Designing a minibinder against a Burkholderiales Cache domain

A surface built largely from loops poses an awkward chemical problem: a binder must cover scattered hydrophobic side chains while satisfying the lysines, asparagines and exposed backbone between them. Such was the site on this Cache domain-containing protein from Burkholderiales. Every structure and binding outcome described here was computed, not measured.

Target sequence: MTKEEKMAQLLRYFMLGLCIFLFQSQVCLAAEESTPEQAKAMVKKAIAYYSANGREKTMAMVNDTNGMFNERDLYIVMYDLTGTVIAHGANKKLVGKNIIELRDVNGVLIMQEHLAAAKGKNDGWVNYKWPHPKKNELGNKSMYNEIVDDVMFACGIYR

Starting binder, 89 residues: QREKLRRILKNPDEVLPRVQKIAVLFYGRNPDDDDDDDDDDVDFFDLLQFIGFLNQTDPDDPKYKEYLELFIDFVSKNEELMEIAEELE

Here is the predicted structure of the unmutated complex.
């Protein structure tokens, strides 16, 4: 190969490597961030599973941190309509706690807003301040909510 | 334990940021542990209640000091919470 042919081949490999690197960086950034649509879809998925399999199997699947309702940073929480946690995809030690009086740092009655959202307020969405697991700070959390029978299903993201 | 917490929370302007930091760091620990102590991992909800009471109460209101002392008592009885609080000093 001539000196010029070697240089051209090296430039092609460099340009190809740069394109692959830039593409992977964009895909990695997008893949790490859950969207409101993905949280809503997770709620719909849990409700469909509930309709097919019943309450007990759904609670077990939600509580399984390796189950079908745990994906990236998304998980499902199930509540009864009094504000008691009945299943929790991130921390099953929260199961059995009633949080109807819990407020965020701005005084938002978190669970009461969840219930209002599930009844149609703000198209099913509630916003409040909640600890961010990766930033050691309070973040802006948005939770989508739907009620089926006597159970509320919720899934959220940090904005 | 209580006197150390009172020192950590002595500056009125730093109370809410530090109480919030304690709660955030506690929330970030592994929540998947088996149920060997029913209330330790749910102490986070109680921490949020204390933050809410403090944030909504005028620092000059006698109830503010009352809520702060309840928070101090609560944290002083939990080894992990005390370890977290001591790291803020």

Residues numbered 90 and above belong to the target, and all substitutions were in the binder. Its second helix lay along the target stretch from W130 to L138, while its third faced the stretch from K93 to V105, with an aspartate-rich loop between them. Each mutant was made from, and compared with, the best design so far, called the reference.

D35N/F44L weakened predicted binding, and no reliable pose emerged. Loop residue D35 had made no steady contact, whereas F44, in the third helix, had rested against W130 and P131. Leucine may be a poor replacement for an aromatic face beside those rings.

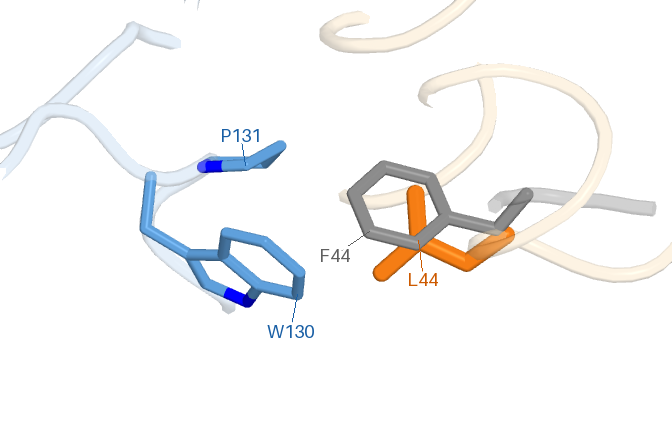
F44L beside W130 and P131, with the old side chain gray, the new one orange and target residues blue. Dashes in these pictures mark polar contacts in a single prediction; a bond that most other predictions lack is treated as absent in the text.

Predicted binding was much weaker for Y27N/D36Q, which could not be placed confidently. Y27, in the second helix, had hydrogen-bonded to W130 and lain against both it and P131, while D36 in the loop only grazed K93. Asparagine probably lacks the reach and surface to replace tyrosine.

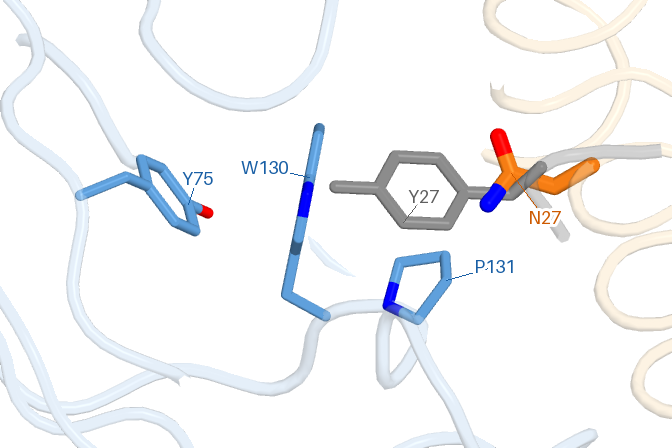
Y27N with target residues Y75, W130 and P131.

Y27F/D39N also gave weaker predicted binding and an uncertain pose. Phenylalanine keeps the ring but lacks the hydroxyl. Since D39, in the third helix, had no steady partner, the missing hydrogen bond was the likelier cause.

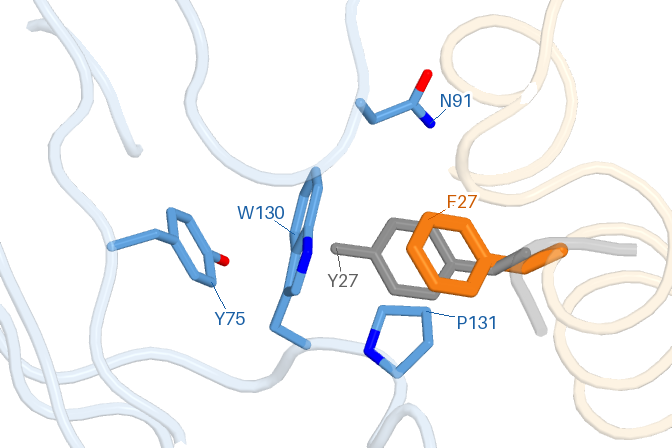
Y27F with target residues Y75, N91, W130 and P131.

D35N/V42L left predicted binding essentially unchanged, and the reference stayed. V42 in the third helix had brushed K97, and neither new residue held a contact. That D35N was tolerated here pointed to F44L as the earlier liability.

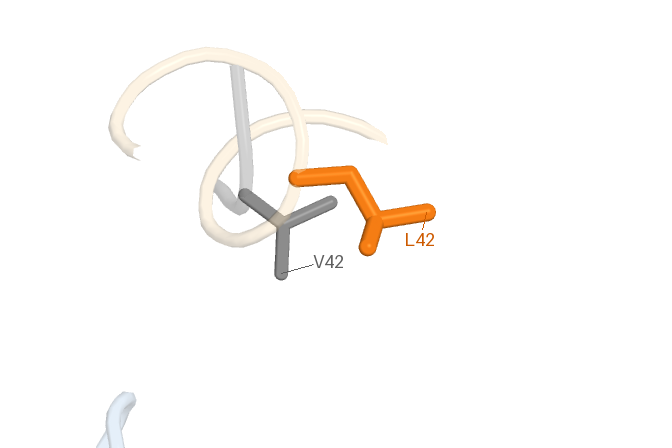
V42L, with the old binder laid onto the new pose and no target residue close enough to draw.

With K21R/F45I, predicted binding was weaker and the placement unreliable. K21 in the second helix had hydrogen-bonded to the N136 backbone, and F45 in the third had covered L94, K97, I99 and L102. Isoleucine may be too short to span that largely greasy patch.

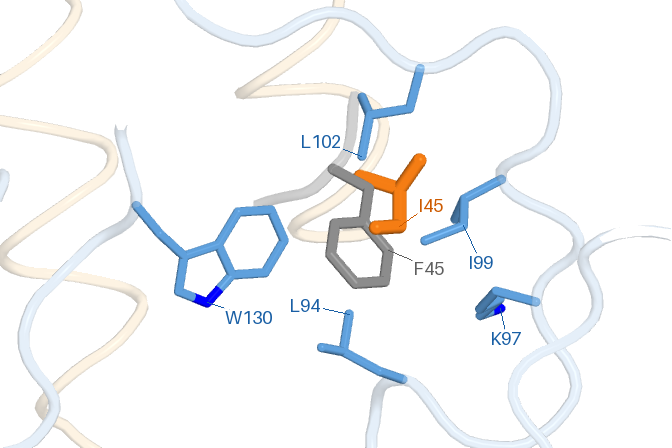
F45I with target residues L94, K97, I99, L102 and W130.

L25V/I51Y likewise weakened predicted binding, leaving no trustworthy pose. L25 in the second helix had leaned on N136, and I51 in the third on V105. Shortening one or enlarging the other could have spoiled the fit.

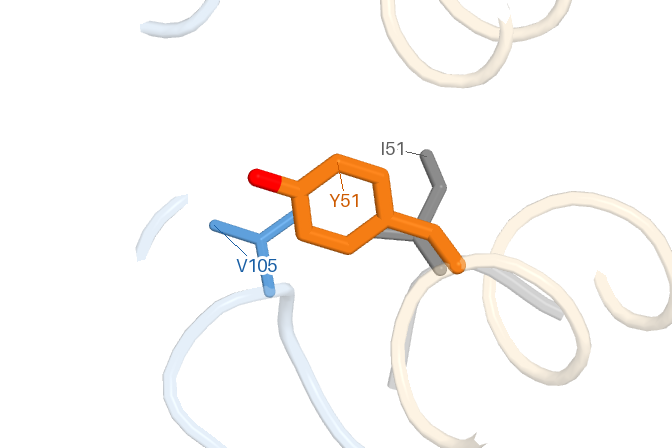
I51Y beside target residue V105.

For V24I/Q56H, predicted binding was much weaker, again without a dependable pose. Q56 in the third helix had only skimmed R103 and G107, but V24 in the second nestled among P131, N136, E137 and L138. Even an extra methylene may have been too much there.

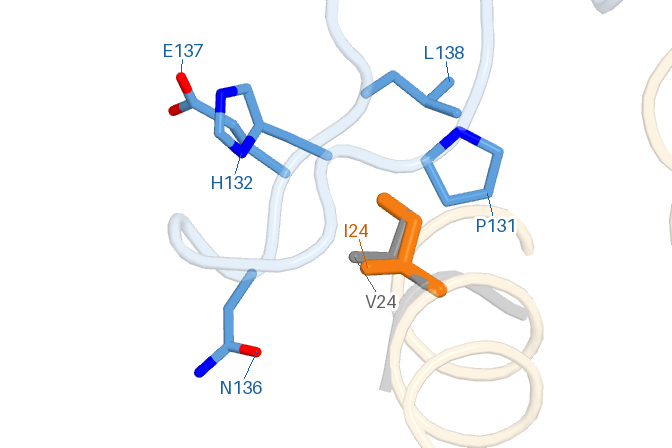
V24I with target residues P131, H132, N136, E137 and L138.

P31K/G52A made predicted binding much stronger and became the reference. K31, in the second helix, touched N91 as proline had, and A52 in the third made only glancing contacts with D104, V105 and G107. The clearer gains lay elsewhere: the backbones of N30 and D33 hydrogen-bonded to K93, and Q49 met R103. Replacing proline and glycine with better helix formers may have settled the binder's backbone, though their contributions could not be separated.

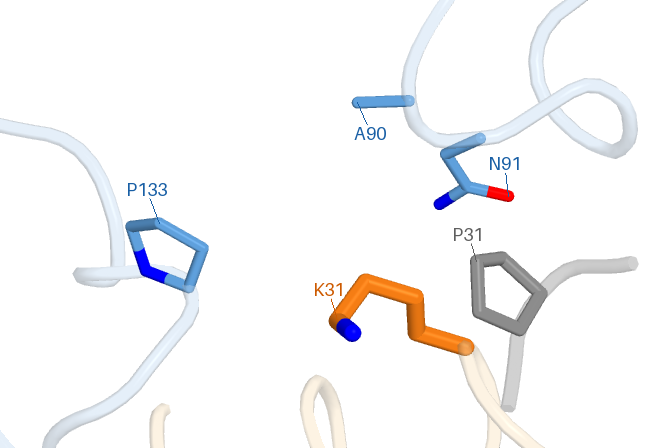
P31K with target residues A90, N91 and P133.

K31Y/D33E gave weaker predicted binding. Y31 turned from N91 to P133, which Y27 now also touched. In the loop, E33 lost its backbone hydrogen bond to K93, and N30 and D41 lost hold of that lysine too. New ring contacts apparently did not compensate for releasing K93.

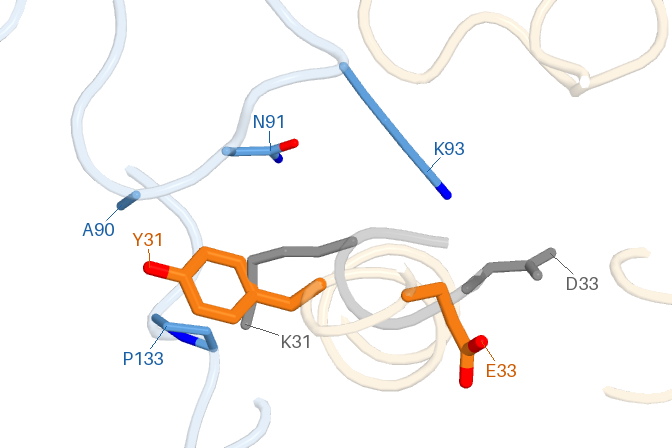
K31Y and D33E with target residues A90, N91, K93 and P133.

Y27M/D41W weakened predicted binding greatly. In the third helix, W41 extended the aspartate's contacts with K93 and L94 to N91, K97 and W130. M27, however, held nothing, forfeiting the tyrosine's ring contacts and hydrogen bonds to N91 and W130. N30 also let go of K93, K31 of N91, and L48 of L102. Losing Y27 again seemed costly, although the bulky tryptophan may have contributed.

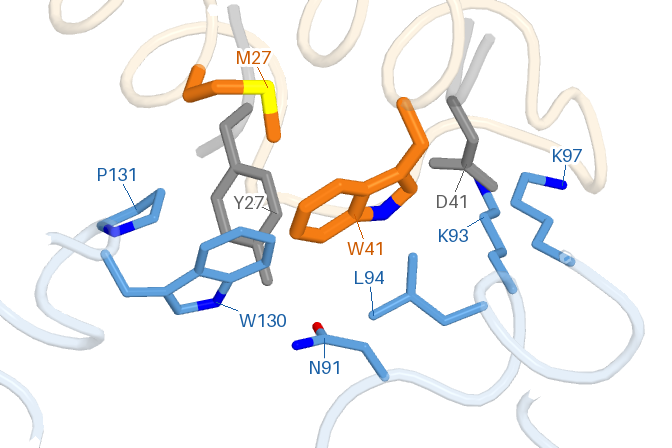
D41W and Y27M with target residues N91, K93, L94, K97, W130 and P131.

Predicted binding grew stronger with G28K/D33S, which was carried forward. Where glycine in the second helix had made no steady contact, K28 lay against P133 and hydrogen-bonded to the backbone of H132 and K135. A long chain ending in an amine suits a loop with exposed carbonyls, which probably helped. S33 kept the backbone bond to K93, and D41 reached K97, while K21 lost its bond to N136.

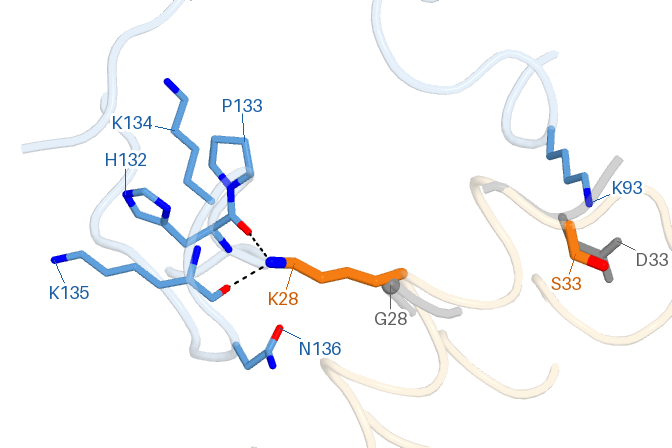
G28K and D33S with target residues K93 and H132 through N136.

K31Y/L48M had weaker predicted binding. Y31 kept N91 and added A90, M48 in the third helix traded L102 for D104, V105 and W130, and V24 slipped off P131. The contacts did not clearly explain the result, but both mutants carrying Y31 had now fared poorly.

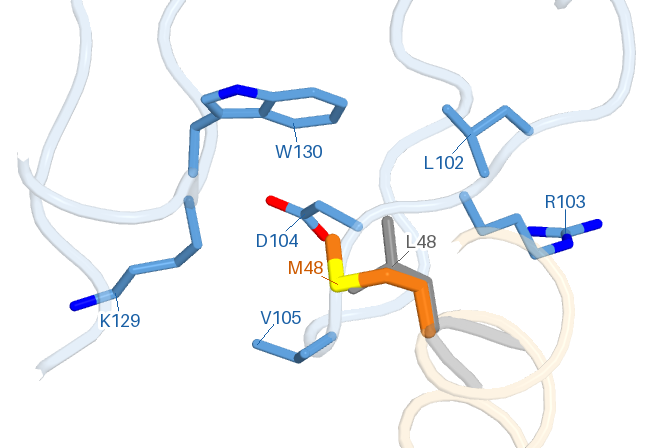
L48M with target residues L102 through V105, K129 and W130.

D41M/N55K strengthened predicted binding and became the reference. Position 41 moved from K97 to K93 and L94, where flexible methionine plausibly suited the leucine and the lysine's aliphatic stem. K55, in the third helix, kept the asparagine's hydrogen bond to N106 but lost the one to the V105 backbone. Meanwhile V42 met K97, and D35 formed a salt bridge with K93.

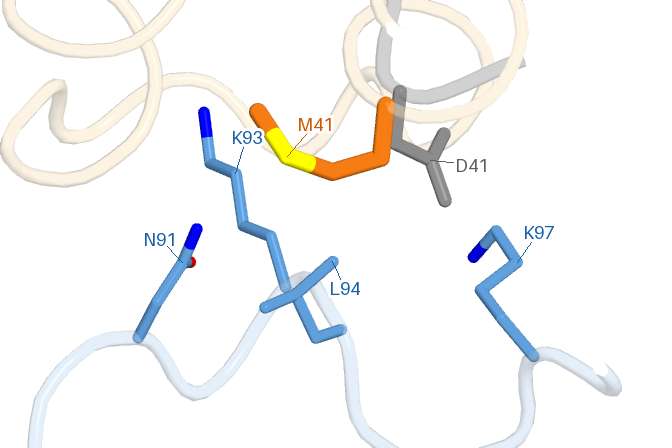
D41M with target residues N91, K93, L94 and K97.

K28H/A52W made no appreciable difference to predicted binding and was not kept. H28 retained P133 and the H132 backbone bond but lost the lysine's bonds to K135 and N136. W52 spread from V105 onto R103, N106 and G107, and K55 also met V105. The added surface may have offset the lost hydrogen bonds.

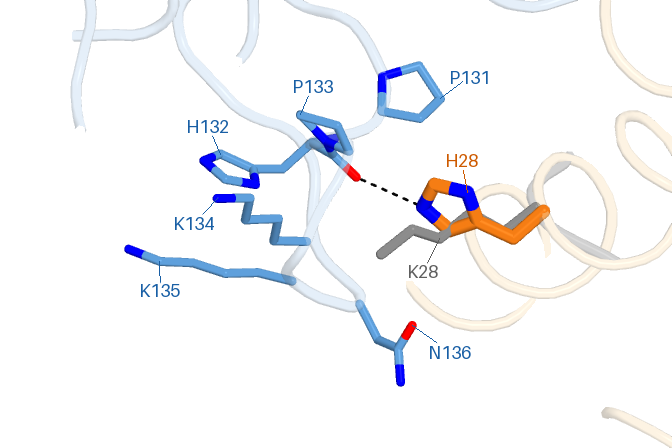
K28H with target residues P131 through N136.

Under M41W/Q49Y, predicted binding was weaker. W41 added N91 and K97 to the methionine's contacts, and K55 gained V105, but the D35 salt bridge disappeared and both V42 and F45 left K97. Tryptophan may have crowded its neighbours out. In the same helix, Y49 found no partner where glutamine had hydrogen-bonded to the R103 backbone.

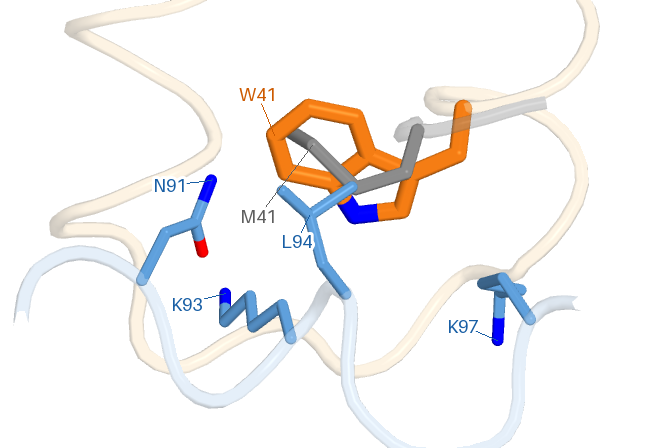
M41W with target residues N91, K93, L94 and K97.

V24Y/A52L produced much weaker predicted binding and no credible pose. A52 had rested on V105, but that position had already accepted tryptophan in another mutant. Suspicion therefore fell on tyrosine in the snug space that V24 occupied between P131 and L138.

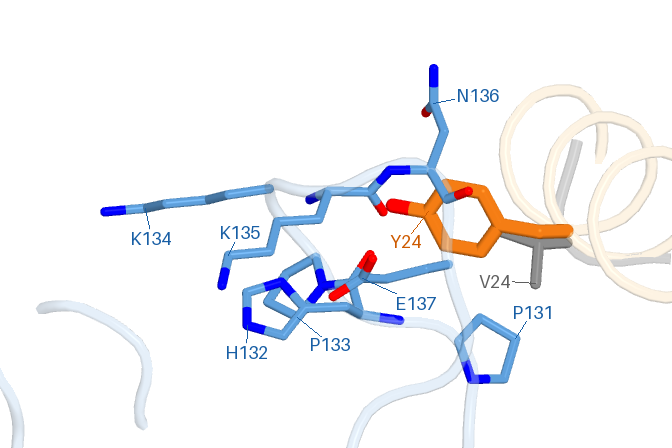
V24Y, laid onto the earlier design's pose, with target residues P131 through E137.

Predicted binding was about the same for K21H/K55W, so the reference stood. H21 settled against N136, which lysine had only grazed, and W55 kept the N106 hydrogen bond while covering V105. Q20 and L48 gained contacts around E137 and L138, but K28 lost its bond to N136. The extra contacts brought no evident benefit.

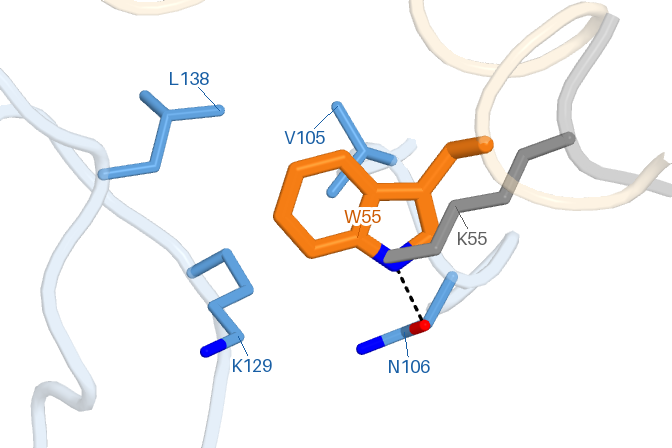
K55W with target residues V105, N106, K129 and L138.

The best design thus carried G28K/P31K/D33S/D41M/G52A/N55K, with a confidently modelled interface and much stronger predicted binding than the start.

Final binder: QREKLRRILKNPDEVLPRVQKIAVLFYKRNKDSDDDDDDDMVDFFDLLQFIAFLKQTDPDDPKYKEYLELFIDFVSKNEELMEIAEELE

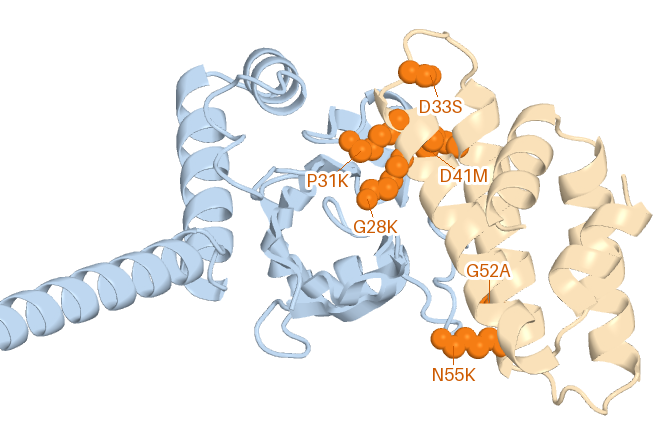
The final complex, with the target pale blue, the binder pale orange and side chains that differ from the start as orange spheres.

Bearing in mind that substitutions came in pairs, the predictions favor a binder with Y27 and F44 against the target's W130 and P131, the tyrosine supplying hydrogen bonds as well as a ring. They favor phenylalanine at 45 over the L94, I99 and L102 patch, small valine at 24, and aliphatic I51 beside V105. Around this core, they favor polar groups that meet the target's loops: K28 at the H132 and K135 backbone, Q49 at the R103 backbone, and a hydrogen-bonding side chain at 55 for N106. The target's K93 appears best held by N30, S33 and D35, with flexible M41 alongside, and lysine at 31 with alanine at 52 was preferred to proline with glycine. The predictions argue against replacing Y27, enlarging V24, shrinking F44 or F45, and placing tyrosine at 31 or tryptophan at 41. Bulk was tolerated at 52 and 55, but without a predicted gain in binding.